Student: The target is the KEOPS complex Pcc1-like subunit from Methanomicrobium sp., with this sequence: MKITGEISTQHTHPECVAKALDTDNMPYMKTAVRENTVVFTIESEKIRSVVATTDDYLMNLKIAQDMCEIEKDKKTAEKDRKHN

The starting binder is this antibody Fv: VH: EVQLVQSGAEVKKPGESLRISCKGSGYIFDYYYISWVRQMPGKGLEWMGRIIAYYGGANYSPSFQGHVTLSADKSISTAYLQWSSLKASDTAIYYCARYPPSRKYGEYSWGQGTLVTVSS VL: DIQMTQSPSSLSASVGDRVTITCRASQSVHSYLNWYQQKPGKAPKLLIYAASTLQSGVPSRFSGRLSGTDFTLTISSLQPEDFATYYCQQRFARPWTFGQGTKVEIK

Folding the sequences together gives this model.
């Protein structure tokens, strides 16, 4: 049995989110950016591996989204103010 | 600089409750996992569980499920490890450690450890 | 739970020796394997993550390799500061289990 899965999510800062998730880009697990979308793909012969990996990915995805919103908000605020 | 500062050593009796703390600084506390790791005298490292203040939820090793409680207070950047009823076998050093929300990496910021001694 | 079995439990070596420590997983963990160093009275220190990637600031004499479920940590030329206990840890499936440790002692 070969199991394949794909999760696509839309983000305002997709490159930041994908970098924070920082998967190994292995044959069994990849994260990629297409326009405003982060695409996670997984391939395994074991259901438990798919479930465990997807669970951890989804938990970390929401955190990465919020970290990237905060970091971009900080940079925008700093840019709007004079340095000094 | 990232720092994790743990509460001081404890001497307790079996059946007593205890909460020890791990205070983080130098980073956005809410967005990083805090792991708790036990090291019994003369023994190796045991992963107990993790918490992330962003969700407030914890995951436990089956060996510790139901025996300890992990919690966090993001207003003071502090994670807690708690027992409602200590056992003599809880005598150990307890470390907190931080890792980012990514499966790839490990715990690379560690607290100094808290010695808990439980004896009759 | 995935068991991690380290060997040897301890070894004695001299400064300049090549030291190899092995860790075997009870099932595939792919490359999700870390190595830690711990000195007496101190917290553990991450040396290697993802089986073979050195953590920032770790000397190049440390290296990691994998073959299936077998993982090795090699110290190419042992230094005085390398006498410590070393642990592997798998990060594939919770709980994040550690090996039992390998103590490296001065001969």
């Amino acid at each position: 049995m070969k199991i394949t899965g794909e999760i696509s999510t839309q983000h305002t800062h997709p490159e930041c989110v994908a970098k924070a998730l920082d998967t190994d880009n292995m044959p069994y697990m990849k994260t990629a950016v297409r326009e405003n979308t982060v695409v996670f793909t997984i391939e395994s012969e074991k259901i438990r591996s798919v479930v465990a990996t997807t669970d951890d990915y989804l938990m970390n995805l929401k955190i990465a989204q919020d970290m990237c919103e905060i970091e971009k908000d900080k940079k925008t605020a700093e840019k709007d103010r004079k340095h000094n | 600089e990232v720092q994790l500062v743990q509460s001081g050593a404890e001497v307790k009796k079996p059946g007593e409750s205890l909460r020890i703390s791990c205070k983080g600084s130098g980073y956005i506390f809410d967005y990083y996992y805090i792991s708790w790791v036990r090291q019994m005298p003369g023994k190796g490292l045991e992963w107990m569980g993790r918490i992330i203040a962003y969700y407030g939820g914890a995951n436990y090793s089956p060996s510790f499920q139901g025996h300890v409680t992990l919690s966090a207070d993001k207003s003071i950047s502090t994670a807690y490890l708690q027992w409602s009823s200590l056992k003599a076998s809880d005598t150990a050093i307890y470390y907190c450690a931080r890792y980012p929300p990514s499966r790839k990496y490990g715990e690379y910021s560690w607290g100094q450890g808290t010695l808990v001694t439980v004896s009759s | 739970d995935i068991q991690m079995t380290q060997s040897p439990s301890s070894l004695s070596a001299s400064v300049g020796d090549r030291v190899t420590i092995t860790c075997r997983a009870s099932q595939s963990v792919h490359s999700y394997l870390n190595w830690y160093q711990q000195k007496p009275g101190k917290a553990p220190k991450l040396l290697i993550y993802a089986a073979s990637t050195l953590q920032s600031g770790v000397p190049s004499r440390f290296s990691g390799r994998l073959s299936g479920t077998d993982f090795t940590l090699t110290i190419s030329s042992l230094q005085p500061e390398d006498f410590a206990t070393y642990y592997c840890q798998q990060r594939f499936a919770r709980p994040w289990t550690f090996g039992q440790g390998t103590k490296v002692e001065i001969k």

How does it sit?

Tutor: All structures and changes in binding here are predictions, not measurements. Numbering is sequential along each chain. HC and LC mark the antibody's heavy and light chains, and unmarked residues are the target's.

HC CDR-H1 and CDR-H2 lie along a helical face running from M59 to I70. CDR-H3 reaches from N60 to the acidic loop residues D22 and D24. LC aromatics cover Y28, M29 and S49, while HC R50 and LC R94 both pair with D56.

Student: Take HC K104→R with LC Y32→F/F92→G. The lysine pairs with D22 and D24, the tyrosine rests on Y28 and M29, and the phenylalanine lies against S49. What happens?

Tutor: The design ranks lower, and no reliable pose emerges. Removing the LC 92 side chain could cost packing, but the three mutations cannot be judged separately.

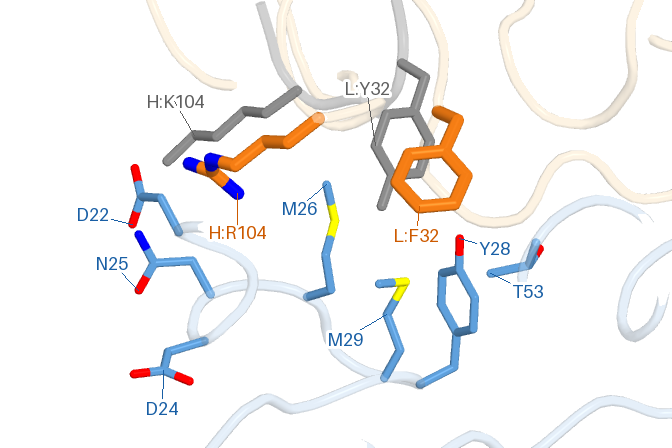
HC K104→R and LC Y32→F near D22, D24, Y28 and M29, with old side chains gray, new ones orange and target residues blue. Dashes in these pictures mark polar contacts in a single prediction; the text goes by what most predictions agree on, which may be fewer bonds.

Student: What about HC Y33→V with LC W96→N? The tyrosine contacts M59 and hydrogen-bonds to N60, while the tryptophan grazes D56.

Tutor: Computed binding goes down, again without a dependable pose. Valine cannot supply that hydrogen bond, and losing two large rings may leave the interface poorly supported.

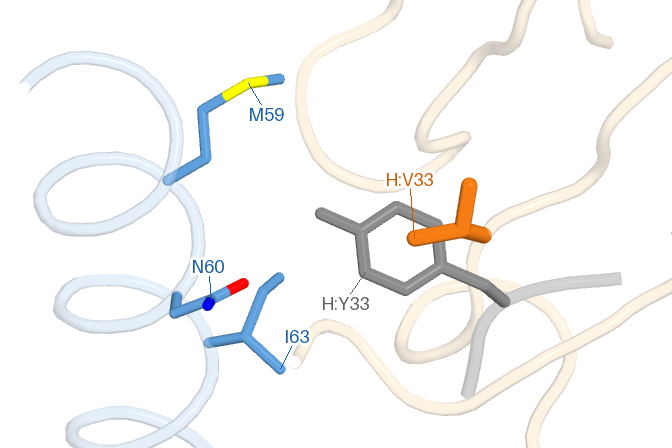
HC Y33→V beside M59, N60 and I63.

Student: And LC A93→E? That CDR-L3 alanine has no lasting contact with the target.

Tutor: This ranks higher and becomes the parent. The glutamate forms a salt bridge with R48 and a hydrogen bond to S49. Elsewhere, HC R103 gains contact with M29, and LC Y32 bonds to D24. A longer, acidic side chain apparently reaches a basic patch that alanine leaves unused.

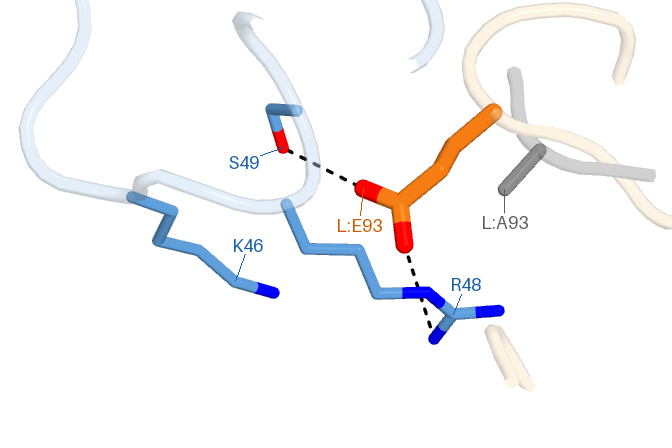
LC A93→E with K46, R48 and S49.

Student: How does HC P101→M with LC H30→Y fare? The proline sits against N60 and I63, and the histidine against Y28.

Tutor: Computed binding goes up, so both mutations carry forward. The methionine retains the proline's contacts, including a backbone hydrogen bond to N60, and adds A20 and A64. The tyrosine stays on Y28. The pose shifts, with HC S102 moving from L21 to D22 and LC R94 losing D55. Fuller nonpolar packing by methionine is a plausible reason, though the tyrosine may contribute too.

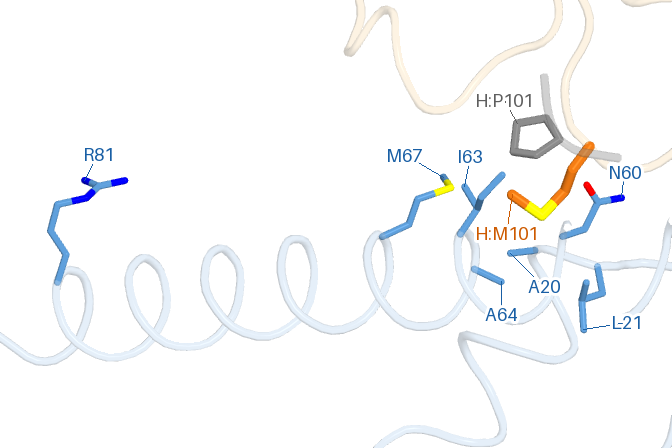
HC P101→M among A20, N60, I63, A64 and M67.

Student: Now LC Q27→H/Y30→T. The glutamine only brushes K46, and the tyrosine lies on Y28.

Tutor: It ranks far worse. The histidine finds no steady partner, although the threonine still meets Y28. The binder shifts, separating HC R103 from M29 and breaking the LC E93 bond to S49. Perhaps a small side chain supports this edge less well than a ring, but neither mutation appears alone.

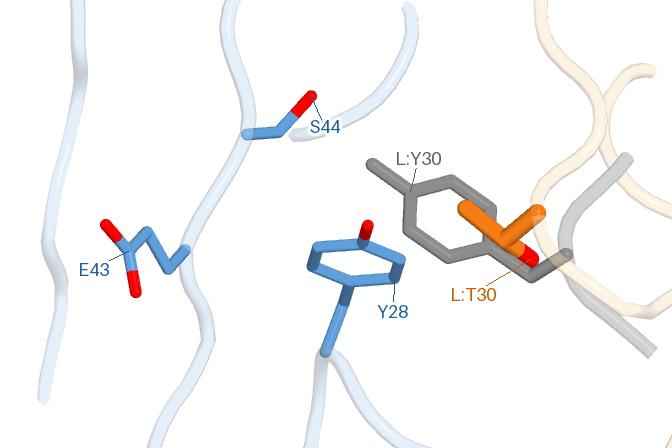
LC Y30→T near Y28, E43 and S44.

Student: What of HC Y54→L/S102→Q/K104→R? The tyrosine covers K62 and I63 and bonds to D66. The serine bonds to the D22 backbone, and the lysine pairs with D22 while leaning on D24.

Tutor: The ranking is about level, and the parent stays. Leucine keeps K62 and I63 but loses D66, and glutamine makes only glancing contacts. Arginine pairs with D24 and bonds to the T23 backbone. HC R103 also trades M29 and T53 for M26. Gains and losses may simply cancel.

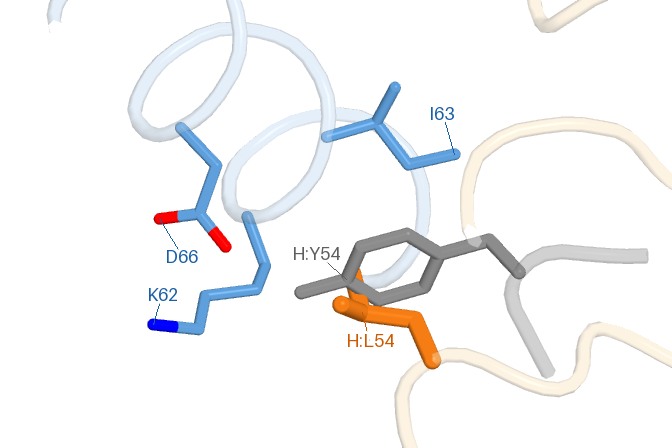
HC Y54→L beside K62, I63 and D66.

Student: Consider HC Y31→R/Y105→L. The first tyrosine spans I63, M67 and I70, while the second hardly reaches D22 in this parent.

Tutor: That design ranks lower. Arginine retains only M67, and leucine has no stable contact. HC M101 also loses A20 and its bond to N60, and new polar contacts elsewhere do not compensate. A charged side chain probably covers that hydrophobic stretch less well than an aromatic ring.

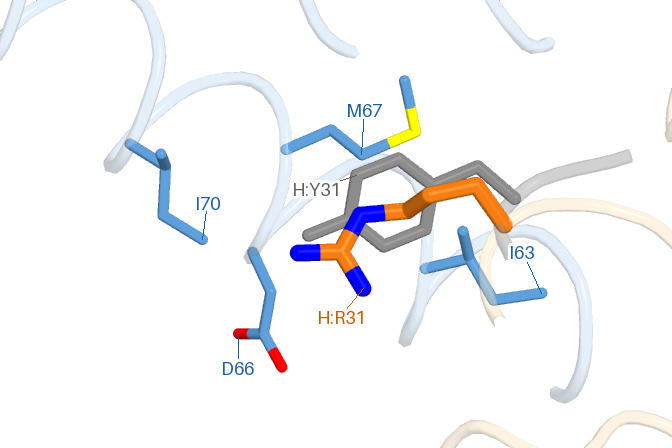
HC Y31→R near I63, D66, M67 and I70.

Student: What does HC Y33→I do by itself? The tyrosine hydrogen-bonds to N60.

Tutor: Computed binding goes down sharply, and the model cannot place the binder with confidence. This mutation stands alone, so the position clearly matters to the prediction. Like valine earlier, isoleucine lacks both the ring and the hydroxyl, and either could be what is needed.

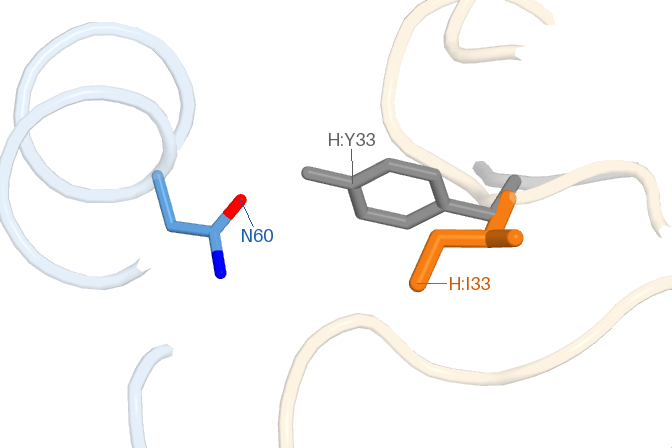
HC Y33→I near N60, with the variant laid onto the parent's pose.

Student: And HC Y31→Q/R103→K/K104→L? The tyrosine covers I63, M67 and I70. The arginine touches M29 and bonds to T53, and the lysine engages D22 and D24.

Tutor: The result ranks far lower, with a shifted pose. Glutamine holds only M67, the new lysine turns to D56, and leucine scarcely meets D22. HC S102 loses D22 as well. The design probably suffers from less hydrophobic coverage together with a missing positive charge at the acidic loop.

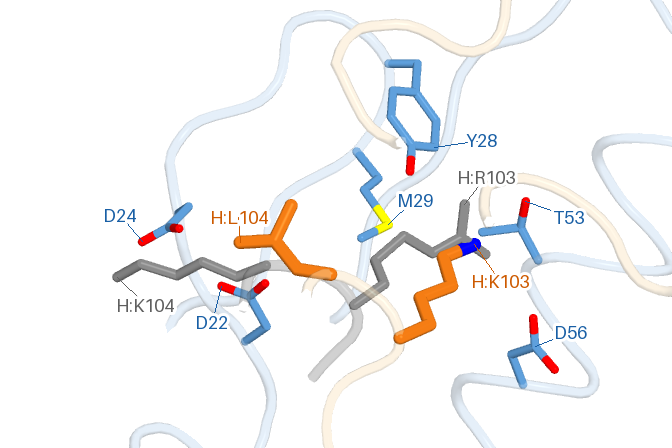
HC R103→K/K104→L with D22, D24, M29, T53 and D56.

Student: In CDR-H2, take HC I52→Q/Y54→V/Y55→R. All three old residues contact I63. HC Y54 also reaches K62 and D66, and HC Y55 rests on M59 and bonds to its backbone.

Tutor: Computed binding goes down. Glutamine lies against M59 and I63, valine just skims D66, and arginine meets M59 and K62. Both tyrosine hydrogen bonds disappear. The pose moves, and LC E93 loses K46, its salt-bridge partner in this parent. Losing both rings may loosen the fit, and arginine beside K62 could add repulsion.

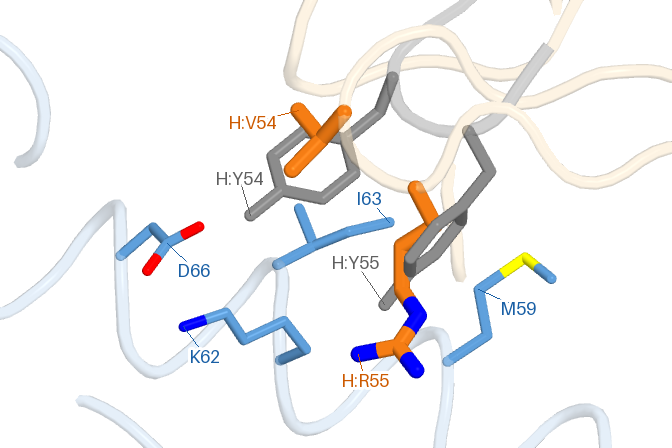
HC Y54→V/Y55→R along M59, K62, I63 and D66.

Student: How about HC Y55→T with LC S31→D/F92→Y? The tyrosine holds M59 and I63, the serine grazes M26, and the phenylalanine now sits on Y28.

Tutor: It ranks much worse. Threonine keeps I63 but loses M59 and the backbone bond, while the two LC replacements keep similar contacts. HC Y31 also leaves I63, and LC Y32 leaves M29. Threonine's short reach is a likely cost, though an aspartate near the acidic loop could hurt too.

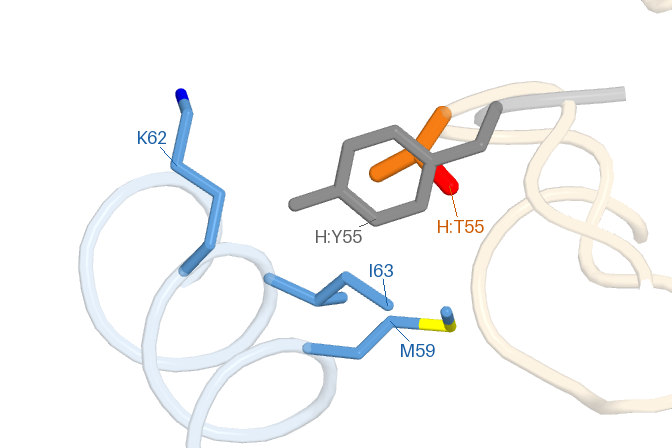
HC Y55→T beside M59, K62 and I63.

Student: Then HC Y31→V/R103→E with LC S31→P? The old residues contact, respectively, the I63 to I70 patch, M29 and T53, and, faintly, M26.

Tutor: Computed binding goes down steeply, with no trustworthy pose to inspect. Valine offers less surface, glutamate reverses a charge near several target aspartates, and proline may distort CDR-L1. Any of these could be responsible.

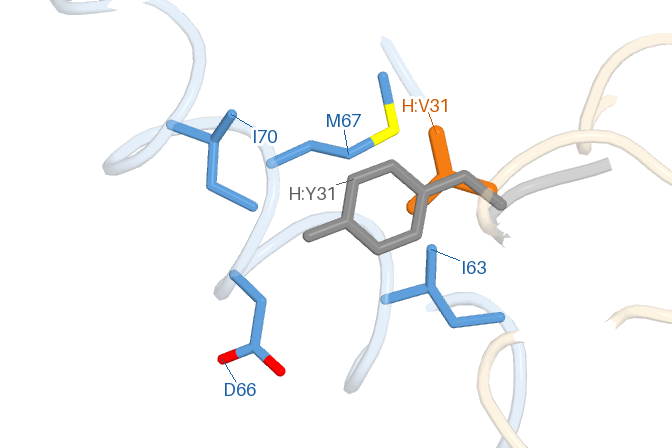
HC Y31→V near I63, D66, M67 and I70.

Student: What about LC Q27→L/Y32→H? The glutamine lightly touches K46, and the tyrosine lies across Y28 and M29.

Tutor: This ranks worse. Leucine remains marginal at K46. Histidine contacts M26 and Y28 and hydrogen-bonds to Y28, but gives up M29. LC E93 switches from K46 to R48 and loses S49. The smaller ring may fit less well despite its new bond.

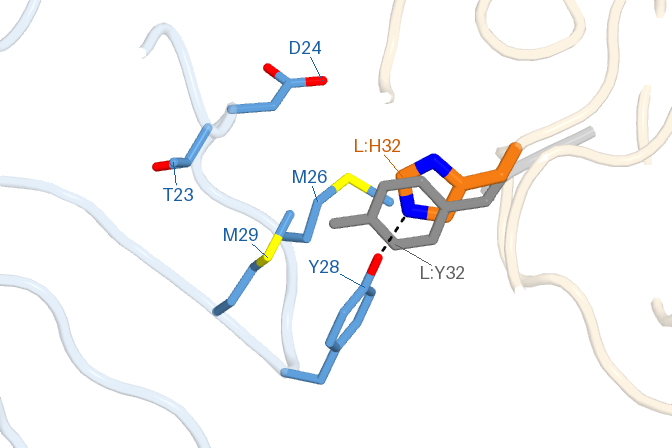
LC Y32→H among D24, M26, Y28 and M29.

Student: Take HC Y32→I/K104→R. This tyrosine has no regular target contact, and the lysine pairs with D22 and rests on D24.

Tutor: The design ranks far lower. Isoleucine reaches I63, but arginine only brushes D24. HC Y31 loses I63 and M67, HC I52 loses I63, and HC F29 moves onto M67 and I70. This suggests that the tyrosine helps shape CDR-H1, so a residue can matter without touching the target.

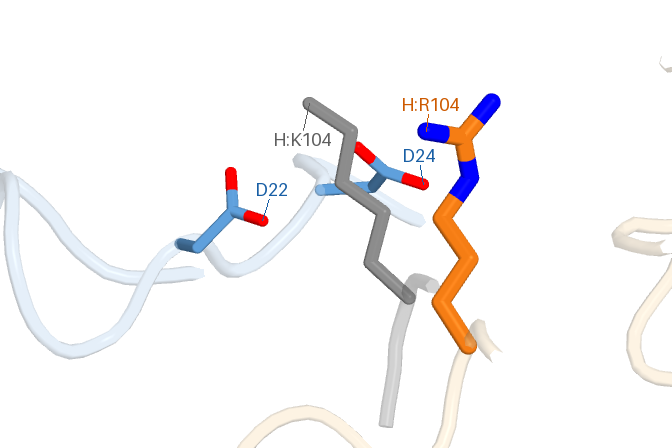
HC K104→R near D22 and D24.

Student: And HC D30→K/G57→D/K104→R? Neither the aspartate nor the glycine makes steady contact, and the lysine sits at D22 and D24 as before.

Tutor: Computed binding goes up, making this the parent. Arginine packs against both D22 and D24 and forms salt bridges with each. The new lysine stays clear of the target, and the new aspartate just grazes M59. Arginine's broad charged tip may suit the paired acids, but the same mutation appears in level and lower-ranked designs, so its partners here may share the credit.

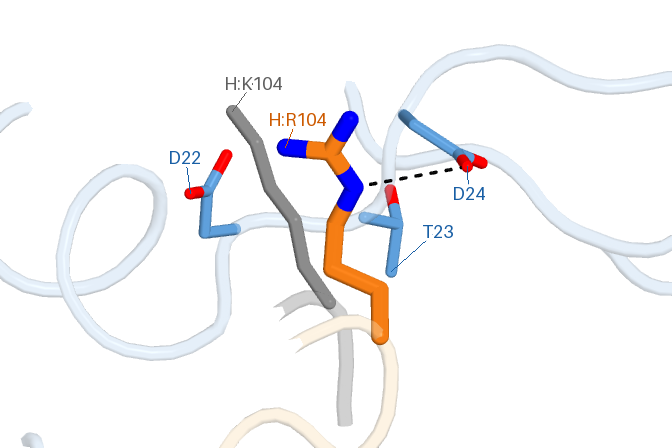
HC K104→R with D22, T23 and D24.

Student: What happens with LC Y32→L alone? The tyrosine still covers Y28 and M29.

Tutor: It ranks lower. Leucine meets M26 and Y28 but misses M29, as histidine does. HC R104 loses D24, and LC E93 loses K46. Tyrosine's reach seems to help seat the neighboring loops as well.

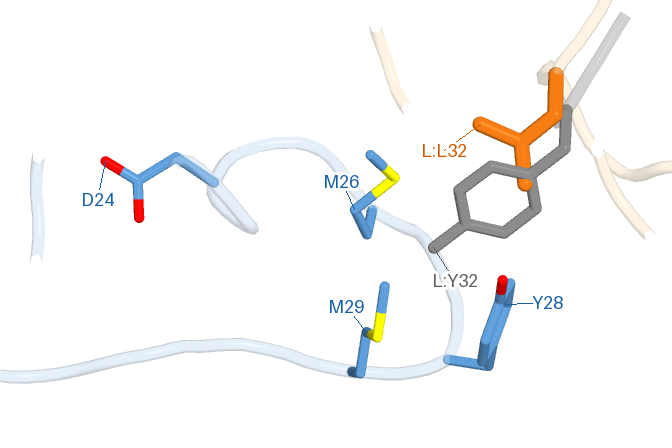
LC Y32→L beside D24, M26, Y28 and M29.

Student: Which design is best overall?

Tutor: The one carrying HC D30→K/G57→D/P101→M/K104→R and LC H30→Y/A93→E. It ranks far higher than the start, with moderate confidence in its predicted interface.

Its sequence is: VH: EVQLVQSGAEVKKPGESLRISCKGSGYIFKYYYISWVRQMPGKGLEWMGRIIAYYGDANYSPSFQGHVTLSADKSISTAYLQWSSLKASDTAIYYCARYPMSRRYGEYSWGQGTLVTVSS VL: DIQMTQSPSSLSASVGDRVTITCRASQSVYSYLNWYQQKPGKAPKLLIYAASTLQSGVPSRFSGRLSGTDFTLTISSLQPEDFATYYCQQRFERPWTFGQGTKVEIK

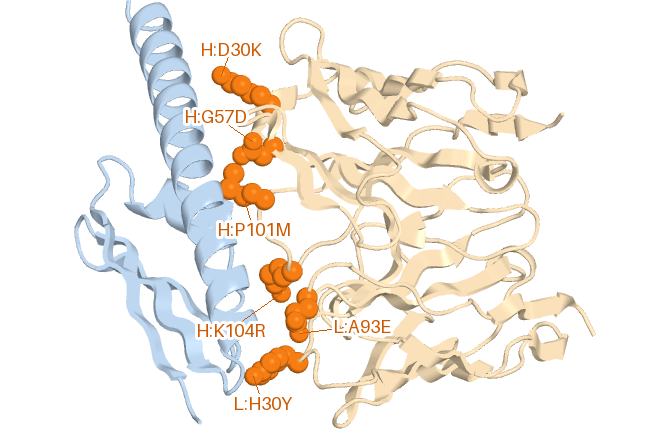
The whole final complex, with the target pale blue, the binder pale orange and side chains that differ from the start as orange spheres.

Student: So what does this target want from a binder?

Tutor: Along the helix from M59 to I70, the predictions favor broad packing: tyrosines at HC 31 and 55, methionine at HC 101, and tyrosine at HC 33 bonding to N60. HC 54 may tolerate leucine. LC 32 prefers tyrosine across Y28 and M29, with another ring beside it at LC 30.

They also favor complementary charges: a basic residue at HC 104 for D22 and D24, and glutamate at LC 93 for K46 or R48. The best design keeps arginines at HC 50 and LC 94 for D56, and at HC 103 for T53.

The clearest things to avoid, each shown by a single mutation, are isoleucine at HC 33 and leucine at LC 32. Combined mutations also caution against replacing the tyrosines at HC 31, 32 and 55, or removing positive charge from CDR-H3.